# Nanobody substitutions against 50S ribosomal protein L30

The target is 50S ribosomal protein L30 from Candidatus Woesearchaeota.

Target sequence: MAKKQKAQDQQVVGEDSTLKELRQKITDNKVVLGTERVLKALREQAVERVLVARNCPDQIRNDLVHYAALVNIPIITLGLNNEELGVFCKKNFFVSVLATQ

Starting nanobody, numbered sequentially along the chain: QVQLVESGGSLVQPGGSLRLSCAASGRAYLLKTMGWFRQAPGKEREFVAAIRLSSGSTNYADSAKGRFTLSRDNTKNTVYLQMNSLKPDDTAVYYCAADIPILTSYGESDFDYWGQGTQVTVSS

The two are predicted to dock like this:
Amino acid sequence: MAKKQKAQDQQVVGEDSTLKELRQKITDNKVVLGTERVLKALREQAVERVLVARNCPDQIRNDLVHYAALVNIPIITLGLNNEELGVFCKKNFFVSVLATQ
Amino acid sequence: QVQLVESGGSLVQPGGSLRLSCAASGRAYLLKTMGWFRQAPGKEREFVAAIRLSSGSTNYADSAKGRFTLSRDNTKNTVYLQMNSLKPDDTAVYYCAADIPILTSYGESDFDYWGQGTQVTVSS
């Protein structure tokens, strides 16, 4: 019972703060967009966090979880879909996967 | 990608009322937060009110509570700021602001999209 409440409090770390940090990283040009480029950056251990759109395909998400775990990099699923995330990143294409550096 | 256009700014007498409108165009369907800021001469731009477009939930600065009401019409991608009991201290350029995510803080740097502003003058 007590462990359940503690875990829920840790999961409440707001998406708001995650998006604010992402906005700063975008401004600083410290993001990598796209699955292939993120996987390469993970292999080079040049990643702070991996972020995925709400509608990221399961196969892609599962691959990222596997490789990120090998290097102890967290993966966060955003509430934004790939269209919204693309516009948030100031791109004219959809973004399902990105990493911060 | 998103444009915001304010309208409705005017000269009104103290105690009067005014309704501001902000129409969003372009990819406005992506917006989840809209709101209003204002900037009086010689002062910094300050938050007035914000609304979460899907729920209609609002948040107001202390200076606006009880006098201003923010509402939305999602079919027109438009928000309205009804301002009642206007005072000379309300004189400012009013700016519409918007952002794609739902926001929990309402600083100037939290909003990506801005209109050009509409002047409100409260003077006898």

Every structure and outcome here comes from a computer model, with nothing measured in a laboratory.

## Step 1: aspartate 110 to glutamate

What does a longer acidic side chain do here in the nanobody's CDR3 loop?

Prediction: Binding is weaker than for the starting design, the current lead. Asp110 forms a salt bridge with target Lys20 and a backbone hydrogen bond with target Arg23. Glutamate keeps the charge, yet the model cannot place the variant confidently, so reach may matter too.

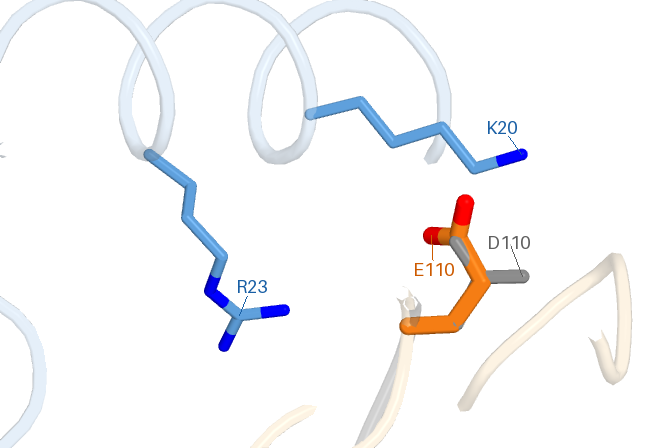
Aspartate 110 to glutamate, overlaid on the lead's pose near target Lys20 and Arg23, with the old side chain gray, the new one orange and target residues blue. These views use one predicted model apiece and draw its polar contacts as dashes; the text follows the consensus of the predictions, so the two can differ.

## Step 2: isoleucine 102 to alanine

What happens when this CDR3 side chain shrinks?

Prediction: The variant ranks lower, and its position on the target is uncertain. Ile102 has no consistent target contact, so the contacts do not explain the drop.

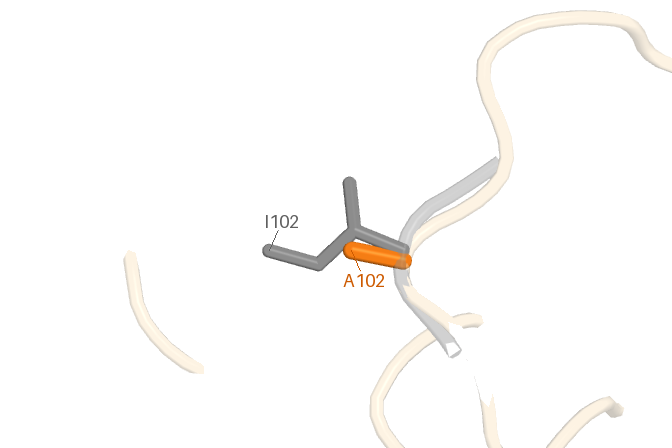
Isoleucine 102 to alanine on the lead's pose, with no target residue close enough to draw.

## Step 3: isoleucine 100 to leucine, tyrosine 113 to lysine

How do these two CDR3 substitutions fare together?

Prediction: The nanobody is far less likely to bind, by the model. Ile100 rests against target Glu84 and Val87, while Tyr113 only grazes target Val87 and Lys90. Leucine may fit differently and lysine may repel Lys90, but this step yields no reliable structure and cannot separate the two.

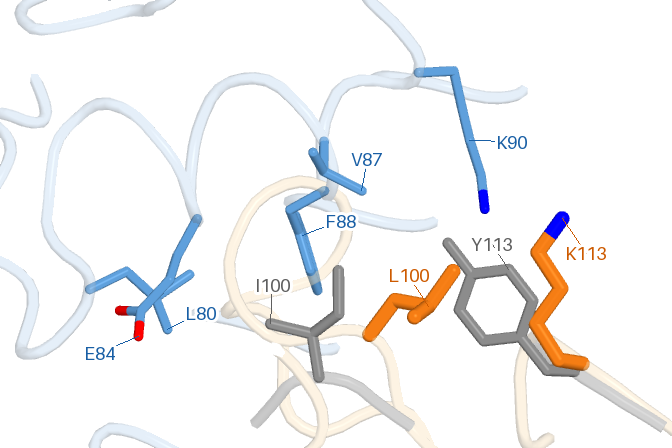
Isoleucine 100 to leucine and tyrosine 113 to lysine on the lead's pose, near target Glu84, Val87 and Lys90.

## Step 4: lysine 32 to proline, aspartate 110 to glutamate

What if a CDR1 proline accompanies Glu110?

Prediction: The pair greatly diminishes predicted binding and leaves the pose unresolved. Lys32 forms a salt bridge with target Glu84, though it also sits near the like charge of target Arg54. The drop exceeds that for Glu110 alone, suggesting an added cost from proline, which lacks the charge and constrains the backbone.

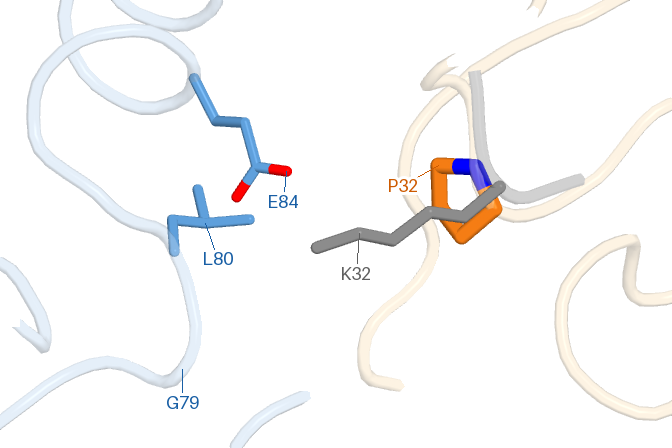
Lysine 32 to proline on the lead's pose, near target Gly79, Leu80 and Glu84.

## Step 5: threonine 33 to isoleucine, isoleucine 100 to leucine

How does Leu100 fare alongside a more hydrophobic CDR1 residue?

Prediction: The variant ranks far lower, with no dependable binding arrangement. Thr33 makes no lasting target contact, whereas Ile100 meets target Glu84 and Val87. Suspicion falls on Leu100, shared with step 3, though neither step isolates it.

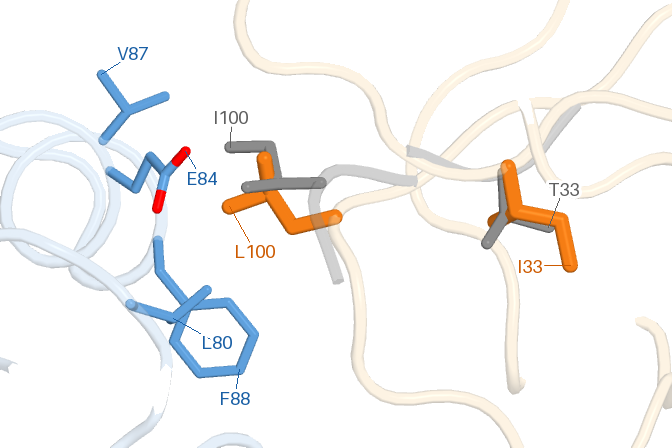
Threonine 33 to isoleucine and isoleucine 100 to leucine on the lead's pose, with target Leu80, Glu84, Val87 and Phe88.

## Step 6: arginine 27 to tyrosine, aspartate 112 to arginine

What follows from removing a charge in CDR1 and reversing one in CDR3?

Prediction: The effect is strongly negative, and the model settles on no clear complex. Arg27 forms a salt bridge with target Glu83, and Asp112 with target Arg23 and Lys90. Neither replacement can keep those pairings, and Arg112 would face two positive charges. That repulsion is a plausible cause, though it is not tested alone.

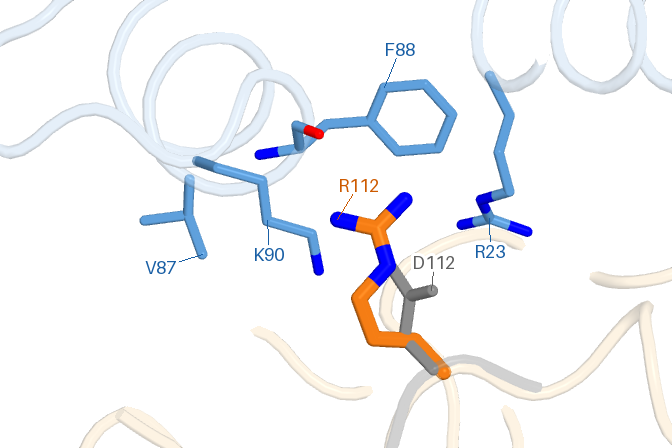
Aspartate 112 to arginine on the lead's pose, near target Arg23 and Lys90.

## Step 7: tyrosine 29 to phenylalanine

What happens when this CDR1 ring loses its hydroxyl?

Prediction: Binding is much weaker. Tyr29 lies against target Glu83 and hydrogen-bonds to it. The variant's placement is uncertain, but since only the hydroxyl is removed, that bond probably matters.

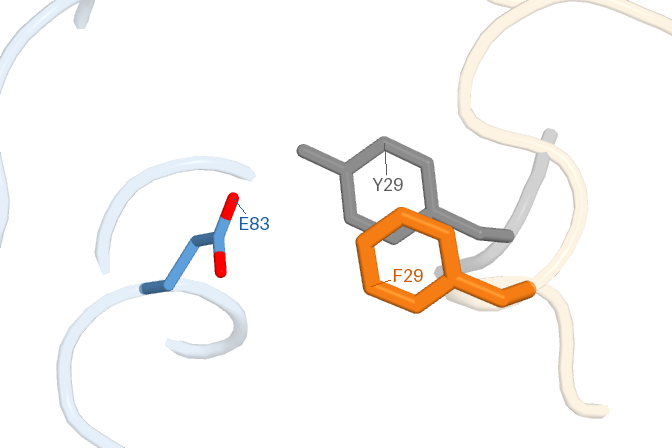
Tyrosine 29 to phenylalanine beside target Glu83.

## Step 8: isoleucine 100 to leucine

What does this CDR3 substitution do alone?

Prediction: The nanobody is much less likely to bind, by the model, and has no trustworthy pose. Leucine is the same size as isoleucine but branches farther from the backbone, so the fit against target Glu84 and Val87 seems to depend on shape. This substitution could account for the drops in steps 3 and 5.

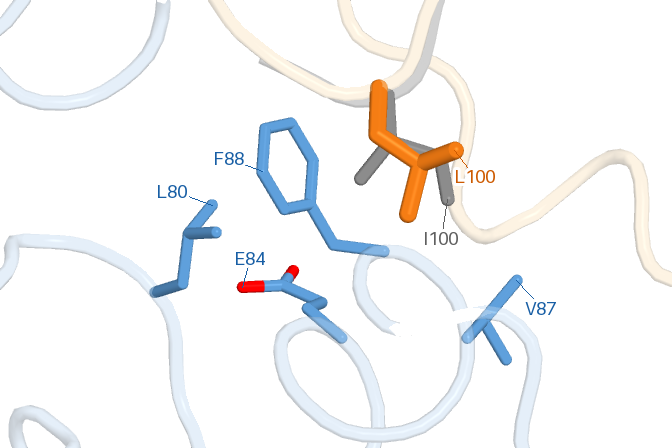
Isoleucine 100 to leucine on the lead's pose, near target Leu80, Glu84, Val87 and Phe88.

## Step 9: threonine 104 to asparagine

How does an amide compare with a hydroxyl here in CDR3?

Prediction: It ranks lower. Thr104 touches target Asp16 and hydrogen-bonds to it. Asparagine can also donate hydrogen bonds, but perhaps not with suitable geometry; the modelled complex is too uncertain to tell.

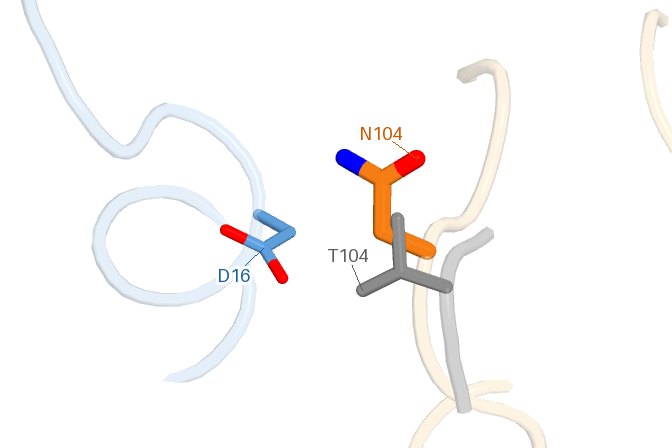
Threonine 104 to asparagine beside target Asp16.

## Step 10: isoleucine 102 to valine, serine 105 to isoleucine

What comes of trimming one CDR3 side chain and enlarging another?

Prediction: The combined effect is negative, and the pose is in doubt. Isoleucine cannot reproduce the hydrogen bond from Ser105 to target Lys20. Ile102 has no regular target partner, but shortening it also ranks lower in step 2, so either substitution may contribute.

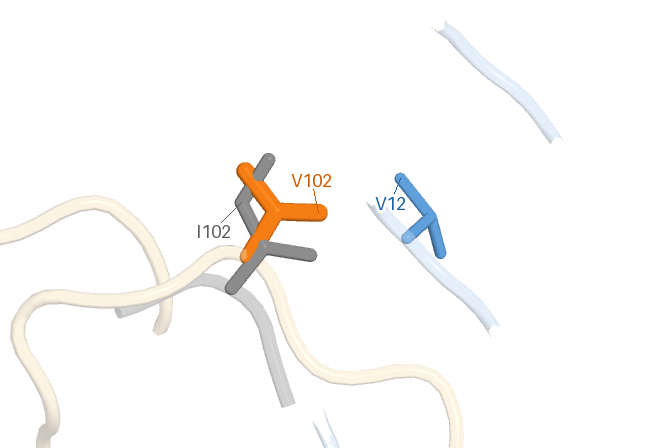
Isoleucine 102 to valine near target Val12.

## Step 11: isoleucine 100 to lysine, aspartate 110 to asparagine

What if CDR3 gains a positive charge and loses a negative one?

Prediction: Binding is far weaker, with no convincing complex. Lys100 would bring a charge beside hydrophobic target Val87, albeit near Glu84, and neutral Asn110 cannot keep the salt bridge with target Lys20. Either could be responsible.

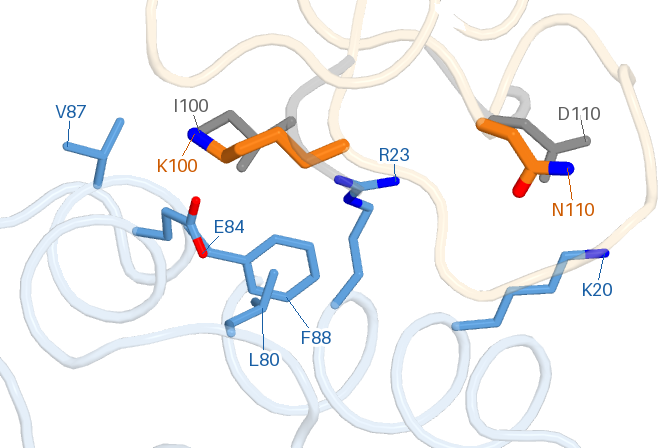
Isoleucine 100 to lysine and aspartate 110 to asparagine on the lead's pose, with target Lys20, Arg23, Glu84 and Val87.

## Step 12: leucine 30 to phenylalanine

How does an aromatic ring fare at this CDR1 position?

Prediction: It sharply diminishes predicted binding. Leu30 nestles against Glu83 and Val87 on a target helix. A larger, flat ring may not fit there, though the model offers no firm structure to check.

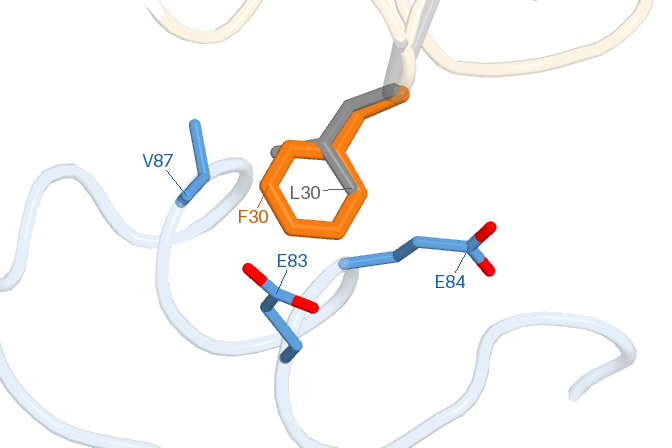
Leucine 30 to phenylalanine on the lead's pose, near target Glu83, Glu84 and Val87.

## Step 13: leucine 30 to histidine

And a smaller, polar ring at the same position?

Prediction: This variant ranks far lower and cannot be placed reliably. Two chemically different rings give the same outcome, suggesting that the surface at target Glu83 and Val87 prefers leucine's aliphatic shape.

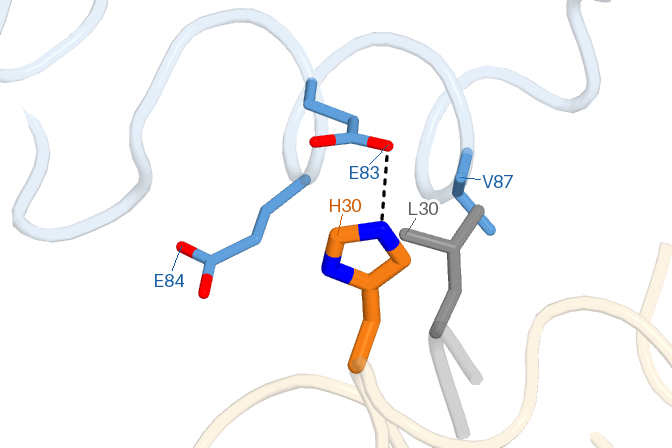
Leucine 30 to histidine near target Glu83, Glu84 and Val87.

## Step 14: proline 101 to tyrosine

What does a large aromatic side chain do here in CDR3?

Prediction: The effect is strongly negative, leaving the arrangement unclear. Pro101 sits against hydrophobic target Leu19 and Phe88. Tyrosine may be too bulky for that space.

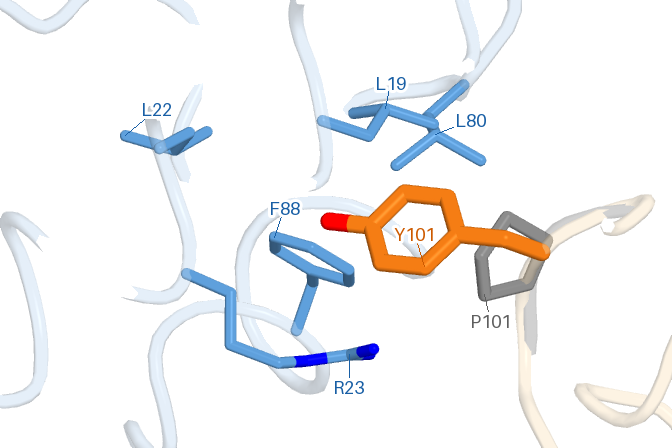
Proline 101 to tyrosine on the lead's pose, near target Leu19, Leu22, Arg23, Leu80 and Phe88.

## Step 15: proline 101 to valine, leucine 103 to phenylalanine

How do these two hydrophobic CDR3 substitutions fare?

Prediction: The nanobody is more likely to bind, by the model, and this variant becomes the current lead. Val101 keeps proline's contacts with target Leu19 and Phe88. Where Leu103 has no stable contact, Phe103 lies against target Asp16, Leu19 and Lys20. Nanobody Ile100 also trades contact with target Glu84 for Phe88. Broader hydrophobic packing may explain the gain, but neither substitution can be credited alone.

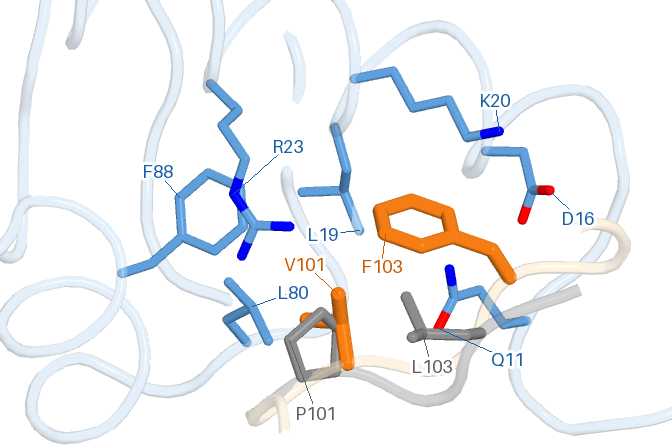
Proline 101 to valine and leucine 103 to phenylalanine, with target Asp16, Leu19, Lys20 and Phe88.

## Step 16: arginine 27 to histidine

With Val101 and Phe103 in place, what does histidine do here in CDR1?

Prediction: Binding is stronger, so His27 joins the current lead. The salt bridge from Arg27 to target Glu83 gives way to a ring resting on target Val87, and nanobody Asp112 gains packing against target Arg23. The new packing appears to outweigh the lost charge pair.

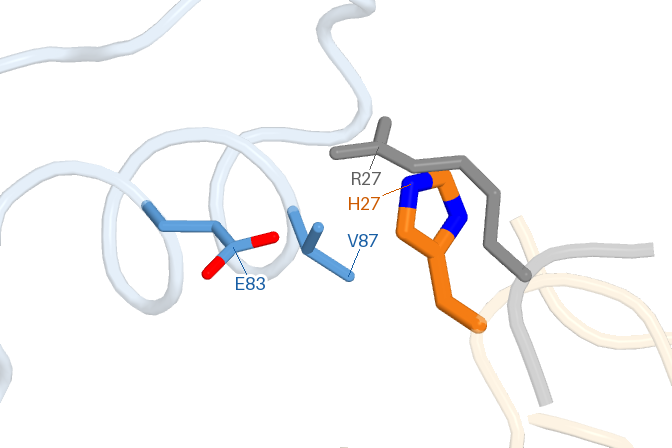
Arginine 27 to histidine near target Glu83 and Val87.

## Step 17: isoleucine 100 to methionine, threonine 104 to arginine

How does the current lead respond to two longer CDR3 side chains?

Prediction: The variant ranks far lower and is not kept. Met100 retains contact with target Val87 and Phe88 and adds Glu84, which nanobody Leu30 now touches too. Arg104 reaches target Val13 and keeps the backbone hydrogen bond with target Asp16, but loses threonine's other hydrogen bond to it. That loss or a poorer fit at 100 may be responsible; extra contacts do not ensure a better prediction.

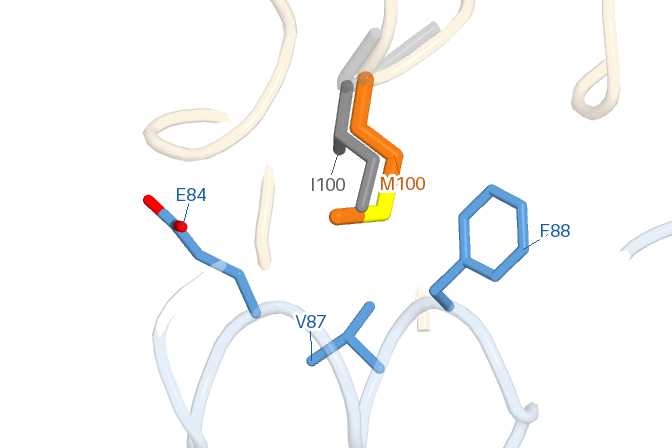
Isoleucine 100 to methionine near target Glu84, Val87 and Phe88.

## Step 18: aspartate 112 to glutamate

What does lengthening this CDR3 acid do?

Prediction: It boosts predicted binding and is carried forward. Glu112 keeps the salt bridges with target Arg23 and Lys90 and now packs against Lys90 as well as Arg23. The extra reach seems to suit these partners, even though nanobody Ser105 loses its hydrogen bond to target Lys20.

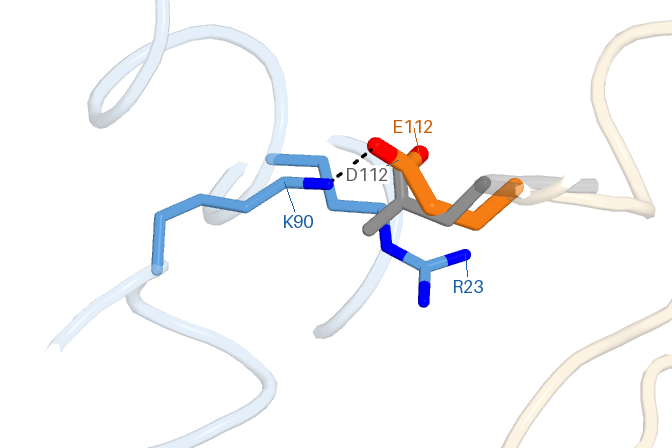
Aspartate 112 to glutamate with target Arg23 and Lys90.

## The final design

The best design carries His27, Val101, Phe103 and Glu112. It ranks far higher than the start, and the model is confident in its interface.

Final sequence: QVQLVESGGSLVQPGGSLRLSCAASGHAYLLKTMGWFRQAPGKEREFVAAIRLSSGSTNYADSAKGRFTLSRDNTKNTVYLQMNSLKPDDTAVYYCAADIVIFTSYGESDFEYWGQGTQVTVSS

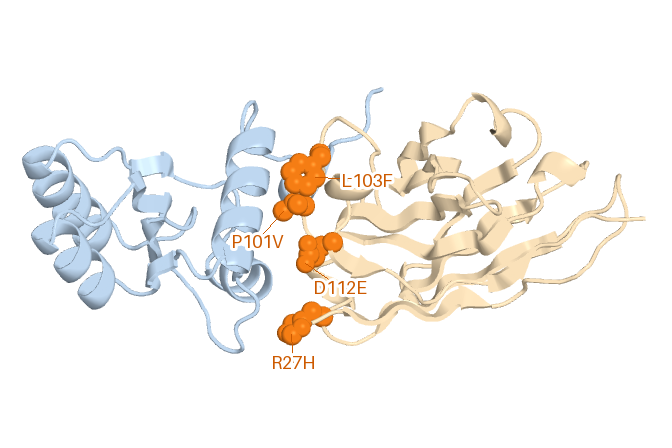
The final complex, with the target pale blue, the nanobody pale orange and the substituted side chains as orange spheres.

## What this target wants from a binder

The predictions favor closely fitted hydrophobic side chains over target Leu19, Leu80, Val87 and Phe88. On the nanobody, that means Leu30, Ile100, and Val101 together with Phe103, while His27 adds contact with target Val87.

They also favor acids facing the target's positive residues: Asp99 at Arg23, Asp110 at Lys20, and the longer Glu112 at Arg23 and Lys90. The target's acids are met by the nanobody's Tyr29 hydroxyl at Glu83, Lys32 at Glu84 and Thr104 at Asp16.

By the model, the nanobody substitutions to avoid are rings at 30, tyrosine at 101, alanine at 102, and even the conservative Phe29, Leu100, Asn104 and Glu110. Pro32, Lys100, Met100, Arg104, Ile105, Asn110 and Arg112 are also suspect, though each appears only in a pair. Across this interface, shape and reach seem to count as much as charge or hydrophobicity.